The target was a TonB C-terminal domain-containing protein from Crocinitomicaceae.

Target sequence: MKKLNAILFFALFLTTTAFGQISGDVVKDNRKITTELPYVIEGHITGKITIQISVDALGDISSSKVLDDKSTIKSTPAKIKALNHVSKFKFEPGTWFPKFHQGEIVITMVRPN

Starting minibinder: MSKEDMSPEELKEYRIYYILGEIGEIFDDLNGPVSLRMARRFIEEMFRNGDISEEEREELLRRAEQ

Predicted structure:
Amino acid sequence: MKKLNAILFFALFLTTTAFGQISGDVVKDNRKITTELPYVIEGHITGKITIQISVDALGDISSSKVLDDKSTIKSTPAKIKALNHVSKFKFEPGTWFPKFHQGEIVITMVRPN
Amino acid sequence: MSKEDMSPEELKEYRIYYILGEIGEIFDDLNGPVSLRMARRFIEEMFRNGDISEEEREELLRRAEQ
């Protein structure tokens, strides 16, 4: 019983982190994220904001941009909140990765009430 | 206090303060002074986008002047 519940809980955690939240060359090249930041944040509107990122050799996000055509939220305040949140993500460092390593992060915004 | 214990009017008030707080956090992140003009622009954009109701827009605009 307890072991089955732990396995189910662990599997649910893995499946939520694996499906569609991060994509692009960083995933294709198996570049690991080193931060434990959530992909779901609170905001004034419920929806999704897709952010294109470029990762440098230090693993820092060197640039980011909202992709409006892949986002359901148009609000500037919400986009800024998501961009600030994504700026805190870090990837494993490495000079063997592309200098401008491309990816996309989908942030889900949930209205708290 | 639990949101489940709130009356409809208390929930409306909570949402108004939440949105005002969210706008304030943006000014903090930009390291800029709070601007009534910019706060009004954000509120109008939220309304144009359908993010808030006309009632919410009116109340937010009133509160932003305080």

Every structure and every effect on binding described here was predicted by computation, and none was measured.

## Design 1: positions 42 and 56

We begin with Phe42→Asn/Glu56→Pro, made on the starting binder, our first baseline. Phe42, in the second helix, rested against the target's Thr76 and Pro77, while Glu56, in the third, had no steady contact.

The design ranked worse, and it could not be placed on the target with confidence. A small polar asparagine may have covered Pro77 poorly, or proline may have disturbed the third helix.

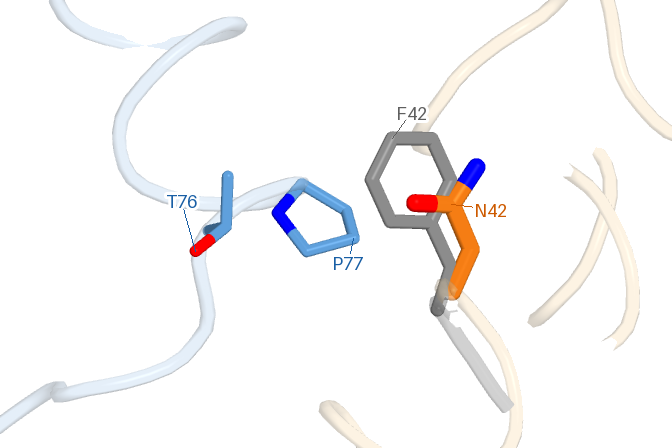
Phe42→Asn overlaid on the baseline pose near target Thr76 and Pro77, with the old side chain gray, the new one orange and target residues blue. The close-ups each come from a single predicted structure, whose polar contacts are dashed; the discussion ignores those that don't recur across predictions.

## Design 2: positions 22 and 51

Next came Glu22→Met/Asp51→Gln. Glu22, in the first helix, hydrogen-bonded to the side chain and backbone of target His44 and formed a salt bridge with Lys81. Asp51, in a binder loop, bonded to the same histidine and touched target Ile45.

Predicted affinity fell, and no reliable bound arrangement emerged. Both acidic partners of His44 had gone at once, a plausible cause, since methionine could not take over glutamate's polar interactions.

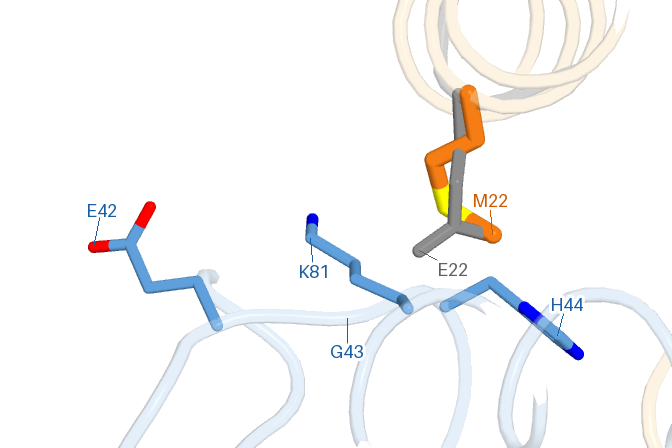
Glu22→Met overlaid on the baseline pose, beside target Gly43, His44 and Lys81.

## Design 3: positions 51 and 65

Asp51→Glu/Glu65→Ser lengthened the loop acid beside target His44 and Ile45 by one carbon and replaced a third-helix residue with no steady contact.

This design ranked far better and became the baseline. Glu51 kept the hydrogen bond to target His44 and added bonds to the side chain of Ser75 and the backbone of Lys74 and Ser75. The extra reach probably let one carboxylate join two target loops. Ser65 made no steady contact, though its share was not tested separately.

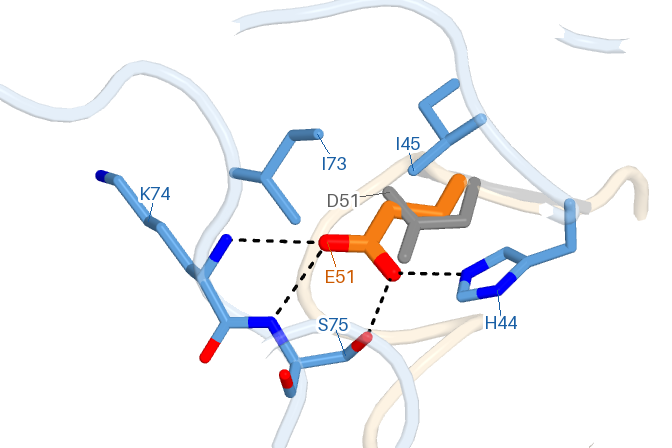
Asp51→Glu among target His44, Ile45, Lys74 and Ser75.

## Design 4: positions 15 and 42

Now consider Arg15→Tyr/Phe42→Met. Arg15, in the first helix, hydrogen-bonded to the backbone of target His44 and lay against Arg111, another positive charge. Phe42 touched target Thr76 and Pro77.

The result was a predicted loss. Tyr15 met target Pro112 and bonded to its backbone instead of that of His44, and Met42 reached only Pro77. Removing the charge repulsion apparently did not make up for the contacts given away.

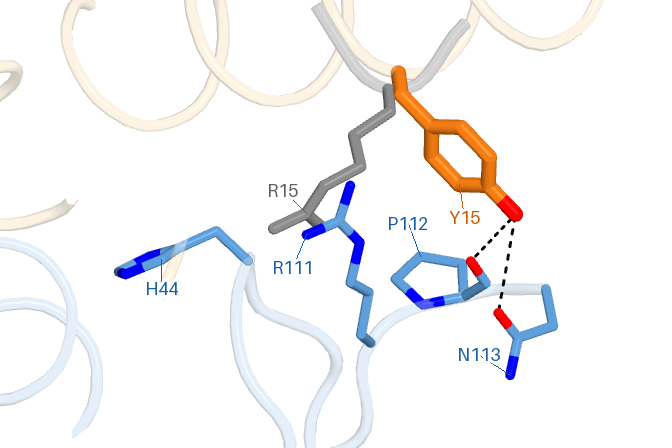
Arg15→Tyr with target His44, Arg111 and Pro112.

## Design 5: positions 26 and 46

Ile26→Ser/Met46→Leu changed two hydrophobic residues. From the first helix, Ile26 leaned on target Pro77 and Ile80, and from the second, Met46 lay against target His44.

Predicted binding was sharply reduced, and the binder's position became uncertain. Serine was probably too small and polar for the nonpolar patch on the target helix, and branched leucine may have fitted less easily than flexible methionine.

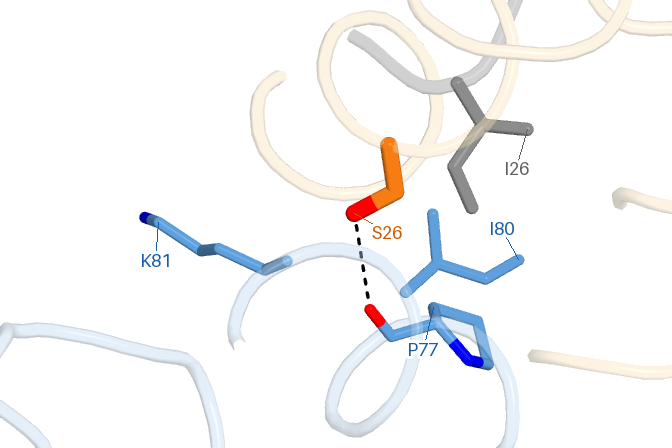
Ile26→Ser near target Pro77, Ile80 and Lys81.

## Design 6: positions 15 and 45

With Arg15→Phe/Glu45→Tyr, aromatic rings replaced two charged side chains. Arg15 bonded to the backbone of target His44. Glu45, in the second helix, touched target Ser75 and hydrogen-bonded to both the backbone and side chain of Thr76.

The design ranked far worse. Without a trustworthy complex, we can only infer that phenylalanine gave up the His44 bond and that tyrosine was too bulky for the polar site at Thr76.

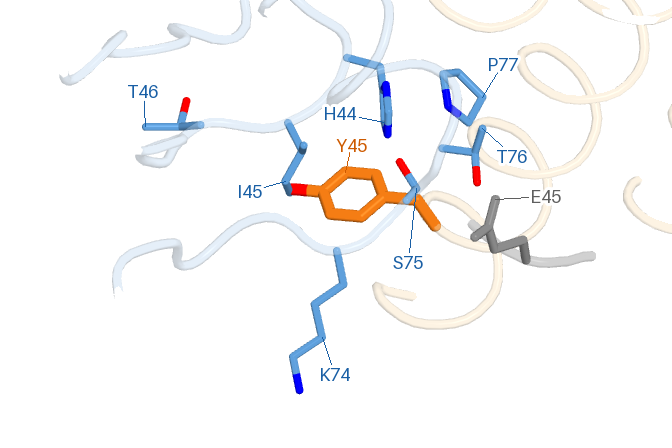
Glu45→Tyr overlaid on the baseline pose, near target Ser75, Thr76 and Pro77.

## Design 7: positions 15 and 22

Arg15→Met/Glu22→Phe replaced two residues that hydrogen-bonded to target His44, with Glu22 also pairing with target Lys81.

This binder was predicted to bind more weakly. Met15 settled against target Arg111 and Pro112, and Phe22 against His44, Pro77, Ala78 and Lys81, but neither made a hydrogen bond or salt bridge. That suggested broader nonpolar contact was a poor exchange for polar interactions here.

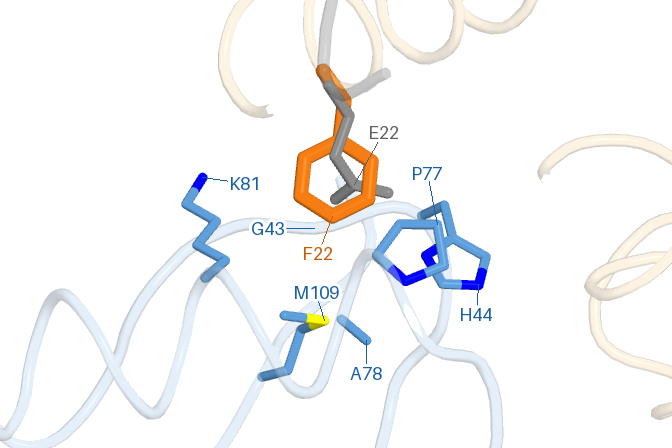
Glu22→Phe among target His44, Pro77, Ala78 and Lys81.

## Design 8: positions 11 and 15

Both substitutions in Leu11→Val/Arg15→Tyr lay in the first helix. Leu11 only grazed target Asn113, whereas Arg15 contacted Arg111 and the His44 backbone.

Predicted affinity fell. Val11 had no steady partner, and Tyr15 lay along target Arg111, Pro112 and Asn113, bonding to the Pro112 backbone. The binder's Tyr18 also lost a hydrogen bond to target Lys81. Every replacement of Arg15 had accompanied a loss, which pointed to its His44 bond, although it was never changed alone.

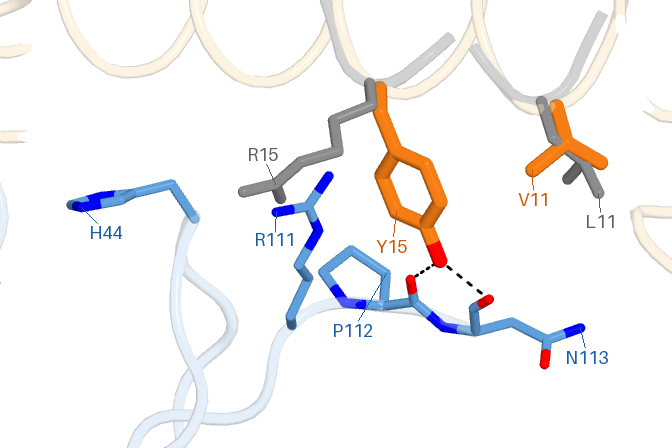
Leu11→Val/Arg15→Tyr with target His44, Arg111, Pro112 and Asn113.

## Design 9: positions 18 and 22

Then came Tyr18→Ile/Glu22→Lys. Tyr18, in the first helix, covered target Gly43, His44 and Pro112 and hydrogen-bonded to Lys81 and the backbone of Glu42 and Gly43. One turn along, Glu22 held target His44 and Lys81.

The predicted loss was large, and no convincing pose remained. Lysine would have faced Lys81 with a like charge, and isoleucine lacked both the ring and the hydroxyl of tyrosine. Either could have been costly.

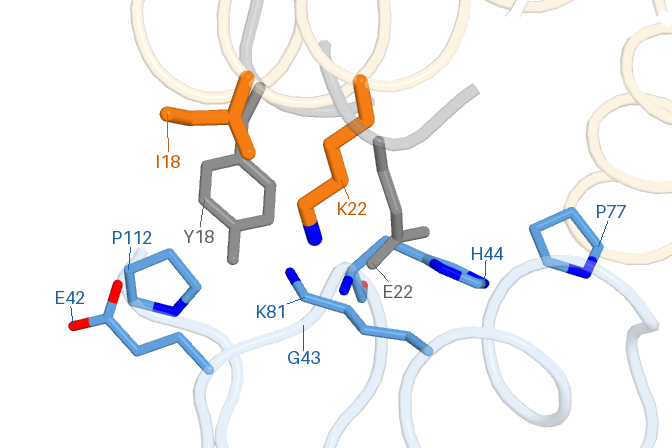
Tyr18→Ile/Glu22→Lys overlaid on the baseline pose, near target Gly43, His44, Lys81 and Pro112.

## Design 10: positions 45 and 53

Glu45→Asp/Ser53→Thr shortened the acid that touched target Ser75 and bonded to Thr76, and altered a loop residue with no steady contact.

Predicted affinity rose greatly, and both substitutions entered the baseline. Asp45 kept the hydrogen bonds to Thr76, while Thr53 stayed out of the interface. The binder's Ile19 now touched target His44, and neither Asp45 nor Phe42 packed against Thr76. Perhaps the shorter acid let the helices seat better, but these modest shifts did not explain the size of the gain.

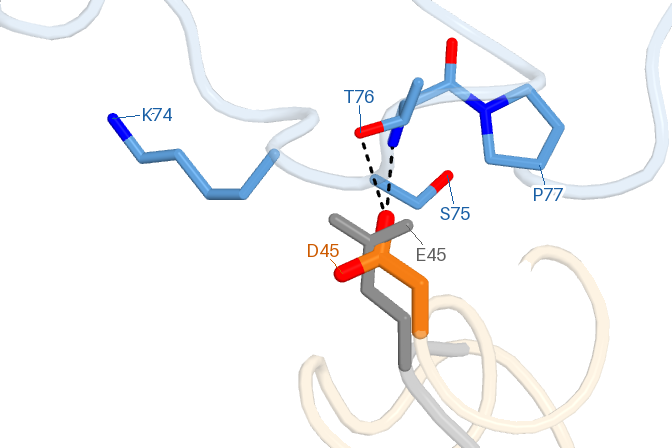
Glu45→Asp beside target Ser75, Thr76 and Pro77.

## Design 11: positions 19 and 49

Ile19→Leu/Asn49→Thr followed. Ile19, in the first helix, touched target His44, and Asn49, in the second, rested on target Lys74.

The design ranked far worse and had no dependable placement on the target. Both substitutions roughly preserved size and polarity while changing where the side chain branched, so shape may have mattered. The contacts offered no firmer explanation.

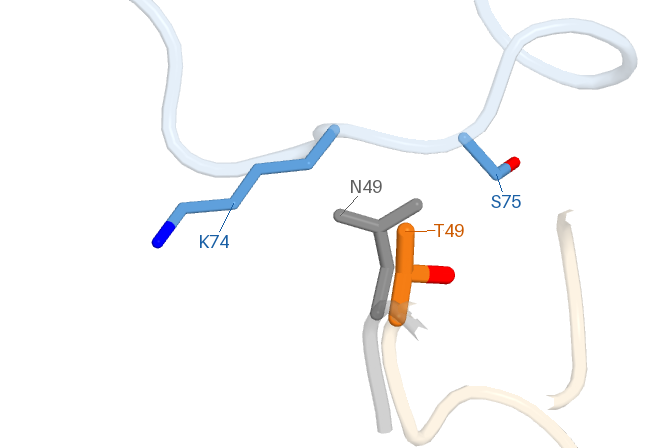
Asn49→Thr beside target Lys74 and Ser75.

## Design 12: positions 18 and 29

Take Tyr18→Glu/Asp29→Gly next. Tyr18 lay over target Gly43, His44 and Pro112 and bonded to the Gly43 backbone. Farther along the first helix, Asp29 hydrogen-bonded to target Asn84.

Predicted binding was greatly reduced. Glu18 merely brushed target Pro112 and Asn113, and Gly29 made no steady contact. Target Lys81 also switched its salt bridge from the binder's Glu22 to Glu25. Losing the ring probably loosened the fit around His44, while glycine gave up the Asn84 bond and may have weakened the helix.

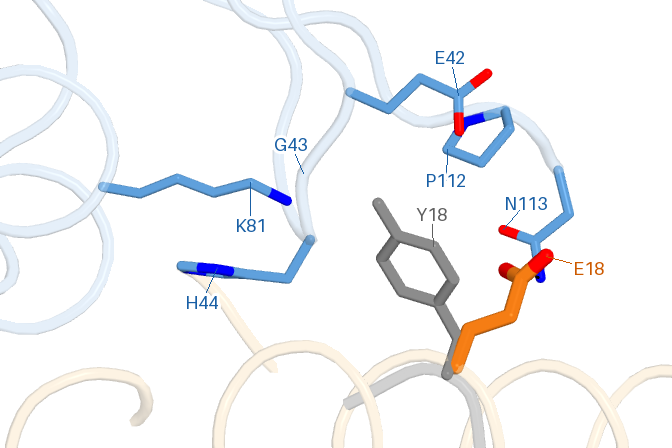
Tyr18→Glu with target Gly43, His44, Lys81, Pro112 and Asn113.

## Design 13: positions 42 and 45

Phe42→Trp/Asp45→Tyr enlarged two neighbors on the second helix. Phe42 sat against target Pro77 and Ile80, and Asp45 touched Ser75 and bonded to Thr76.

Predicted affinity fell steeply, leaving the bound arrangement unresolved. Two larger rings may have crowded the start of the target helix. Tyrosine at binder position 45 had now appeared in two large losses, each time alongside another substitution.

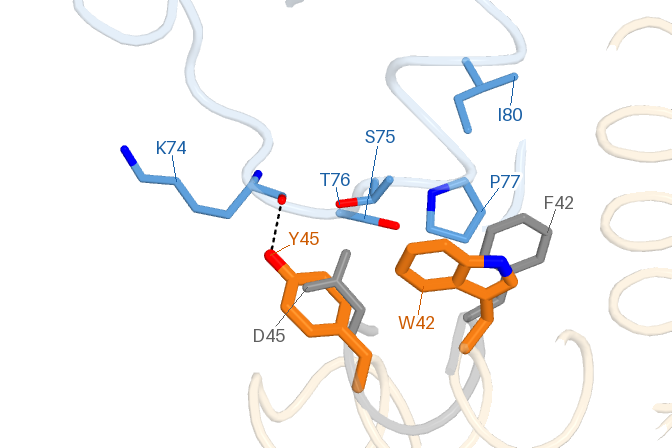
Phe42→Trp/Asp45→Tyr near target Ser75, Thr76, Pro77 and Ile80.

## Design 14: positions 32 and 45

Gly32→Ala/Asp45→Asn added a methyl group at a loop position without steady contacts and turned the acid bonded to target Thr76 into a neutral amide.

The design ranked better and was carried forward. Asn45 kept the Ser75 contact and the bond to the Thr76 backbone, but not the bond to its side chain. The binder's Asp29 gained packing against target Asn84. A charge at position 45 thus seemed unnecessary, although Ala32, still off the interface, might have contributed by stiffening its loop.

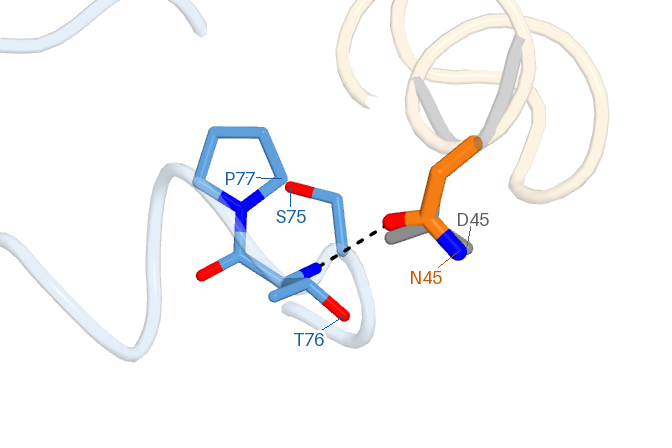
Asp45→Asn beside target Ser75, Thr76 and Pro77.

## Design 15: positions 42 and 45

Phe42→Tyr/Asn45→Glu added a hydroxyl to the ring touching target Pro77 and Ile80, and restored the original glutamate beside Ser75 and Thr76.

This binder was predicted to bind more weakly. Glu45 regained the bond to the Thr76 side chain, and Tyr42 touched Thr76 and Pro77 but not Ile80. Elsewhere, binder Ile19 left target His44, and Glu51 lost its bond to the Lys74 backbone. The longer side chains may have gained contact at Thr76 at the expense of the surrounding fit.

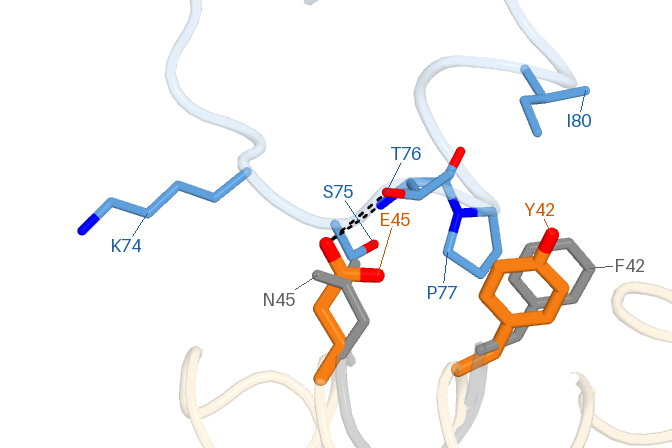
Phe42→Tyr/Asn45→Glu with target Lys74, Thr76, Pro77 and Ile80.

## Design 16: positions 51 and 56

In Glu51→Asp/Glu56→Gln, the first substitution shortened the acid linking target His44 with Lys74 and Ser75. The second neutralized a residue in only glancing contact with target Arg111.

A large predicted loss followed, with no well-defined complex. This mirrored design 3 with a different companion substitution, strengthening the inference that binder position 51 needed the length of glutamate.

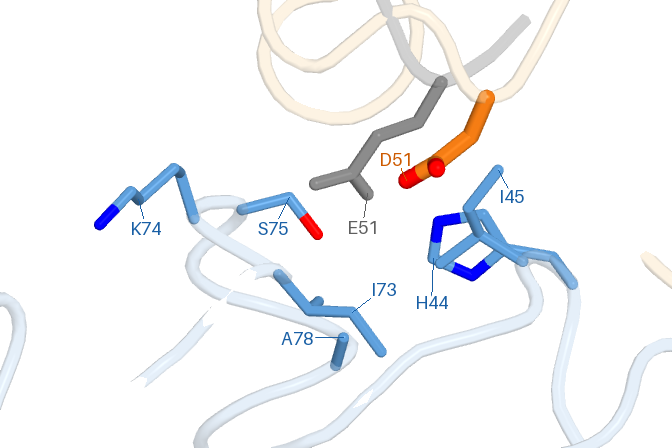
Glu51→Asp overlaid on the baseline pose, among target His44, Ile45, Lys74 and Ser75.

## Design 17: positions 3 and 22

We turn to Lys3→Phe/Glu22→Lys. Lys3, in the binder's opening loop, hydrogen-bonded to the backbone of target Pro112, while Glu22 engaged His44 and Lys81.

The design ranked far worse and could not be positioned reliably. As in design 9, a positive charge facing target Lys81 was a likely cause, though losing the Lys3 side chain may have added to it.

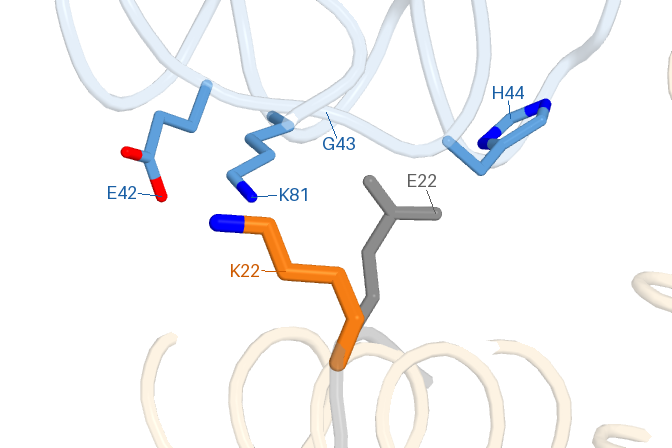
Glu22→Lys overlaid on the baseline pose, beside target Gly43, His44 and Lys81.

## Design 18: positions 22 and 26

Glu22→Gln/Ile26→Tyr put an amide in place of the acid at target His44 and Lys81, and a ring in place of the aliphatic side chain on Pro77 and Ile80.

Predicted binding was much reduced, and the pose was left in doubt. Glutamine could still hydrogen-bond but could not form the salt bridge, and tyrosine may have overfilled the nonpolar patch. Their effects could not be separated.

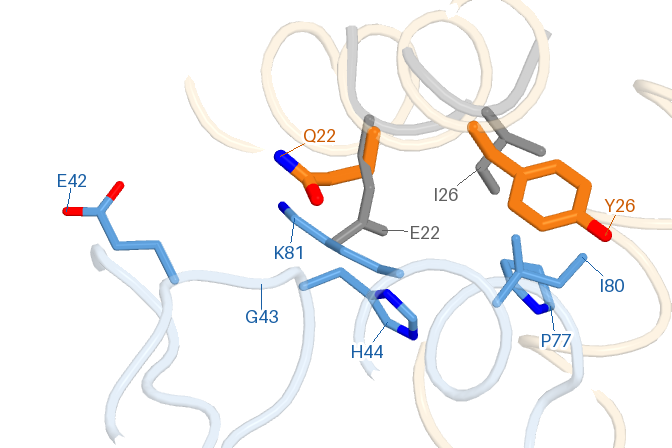
Glu22→Gln/Ile26→Tyr overlaid on the baseline pose, near target His44, Pro77, Ile80 and Lys81.

## Design 19: positions 14 and 51

Tyr14→Lys/Glu51→Lys introduced two positive charges. Tyr14, in the first helix, rested on target Asn113, and Glu51 hydrogen-bonded to target His44, Lys74 and Ser75.

Predicted affinity fell sharply, and no credible complex was found. Lysine's side chain could not accept hydrogen bonds as the carboxylate had, which probably broke the link between the target loops. Removing the Tyr14 ring may also have mattered.

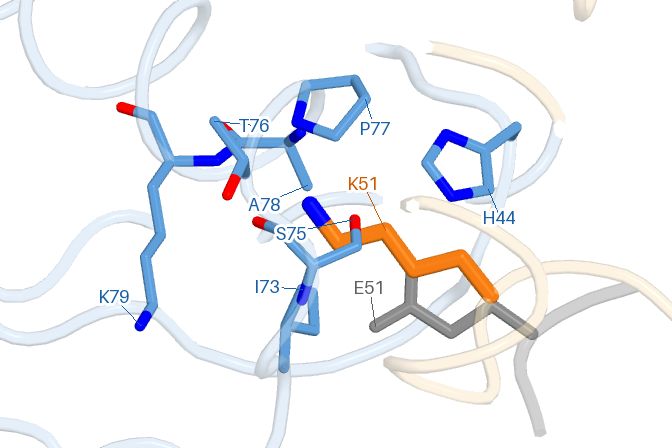
Glu51→Lys overlaid on the baseline pose, near target His44, Ile73, Ser75 and Lys79.

## What the predictions favored

The best binder overall was design 14, which ranked far better than the start and had a confidently predicted interface. It carried Gly32→Ala/Glu45→Asn/Asp51→Glu/Ser53→Thr/Glu65→Ser, of which only Asn45 and Glu51 steadily touched the target.

Final sequence: MSKEDMSPEELKEYRIYYILGEIGEIFDDLNAPVSLRMARRFIENMFRNGEITEEEREELLRRASQ

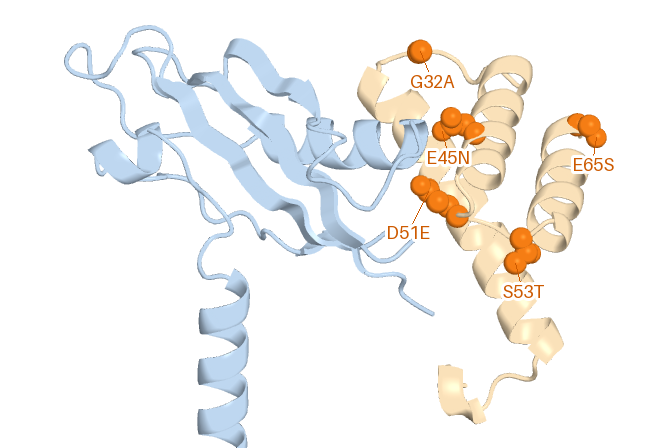
The final complex, with the target pale blue, the binder pale orange and side chains that differ from the start as orange spheres.

So what did this target want from a binder? Because substitutions came in pairs, the preferences at single positions remain inferences. Above all, the predictions favored a polar network around target His44. Binder Glu51 had the length to reach Lys74 and Ser75 as well, Glu22 supplied a negative charge for Lys81, and Arg15 and Tyr18 bonded to the backbone of His44 and Gly43, respectively. The binder's Ile19 and Met46 added hydrophobic contact with the histidine.

Along the target helix, the predictions favored binder Ile26 and Phe42 as nonpolar cover for Pro77 and Ile80, and a short hydrogen-bond acceptor at position 45, asparagine or aspartate, for the Thr76 backbone. Binder Lys3, Tyr14, Asp29 and Asn49 completed the interface.

The predictions went against designs with lysine at binder position 22 or 51, a shorter acid at 51, larger rings at 42, tyrosine at 26 or 45, or nonpolar side chains in place of the hydrogen-bonding partners of target His44.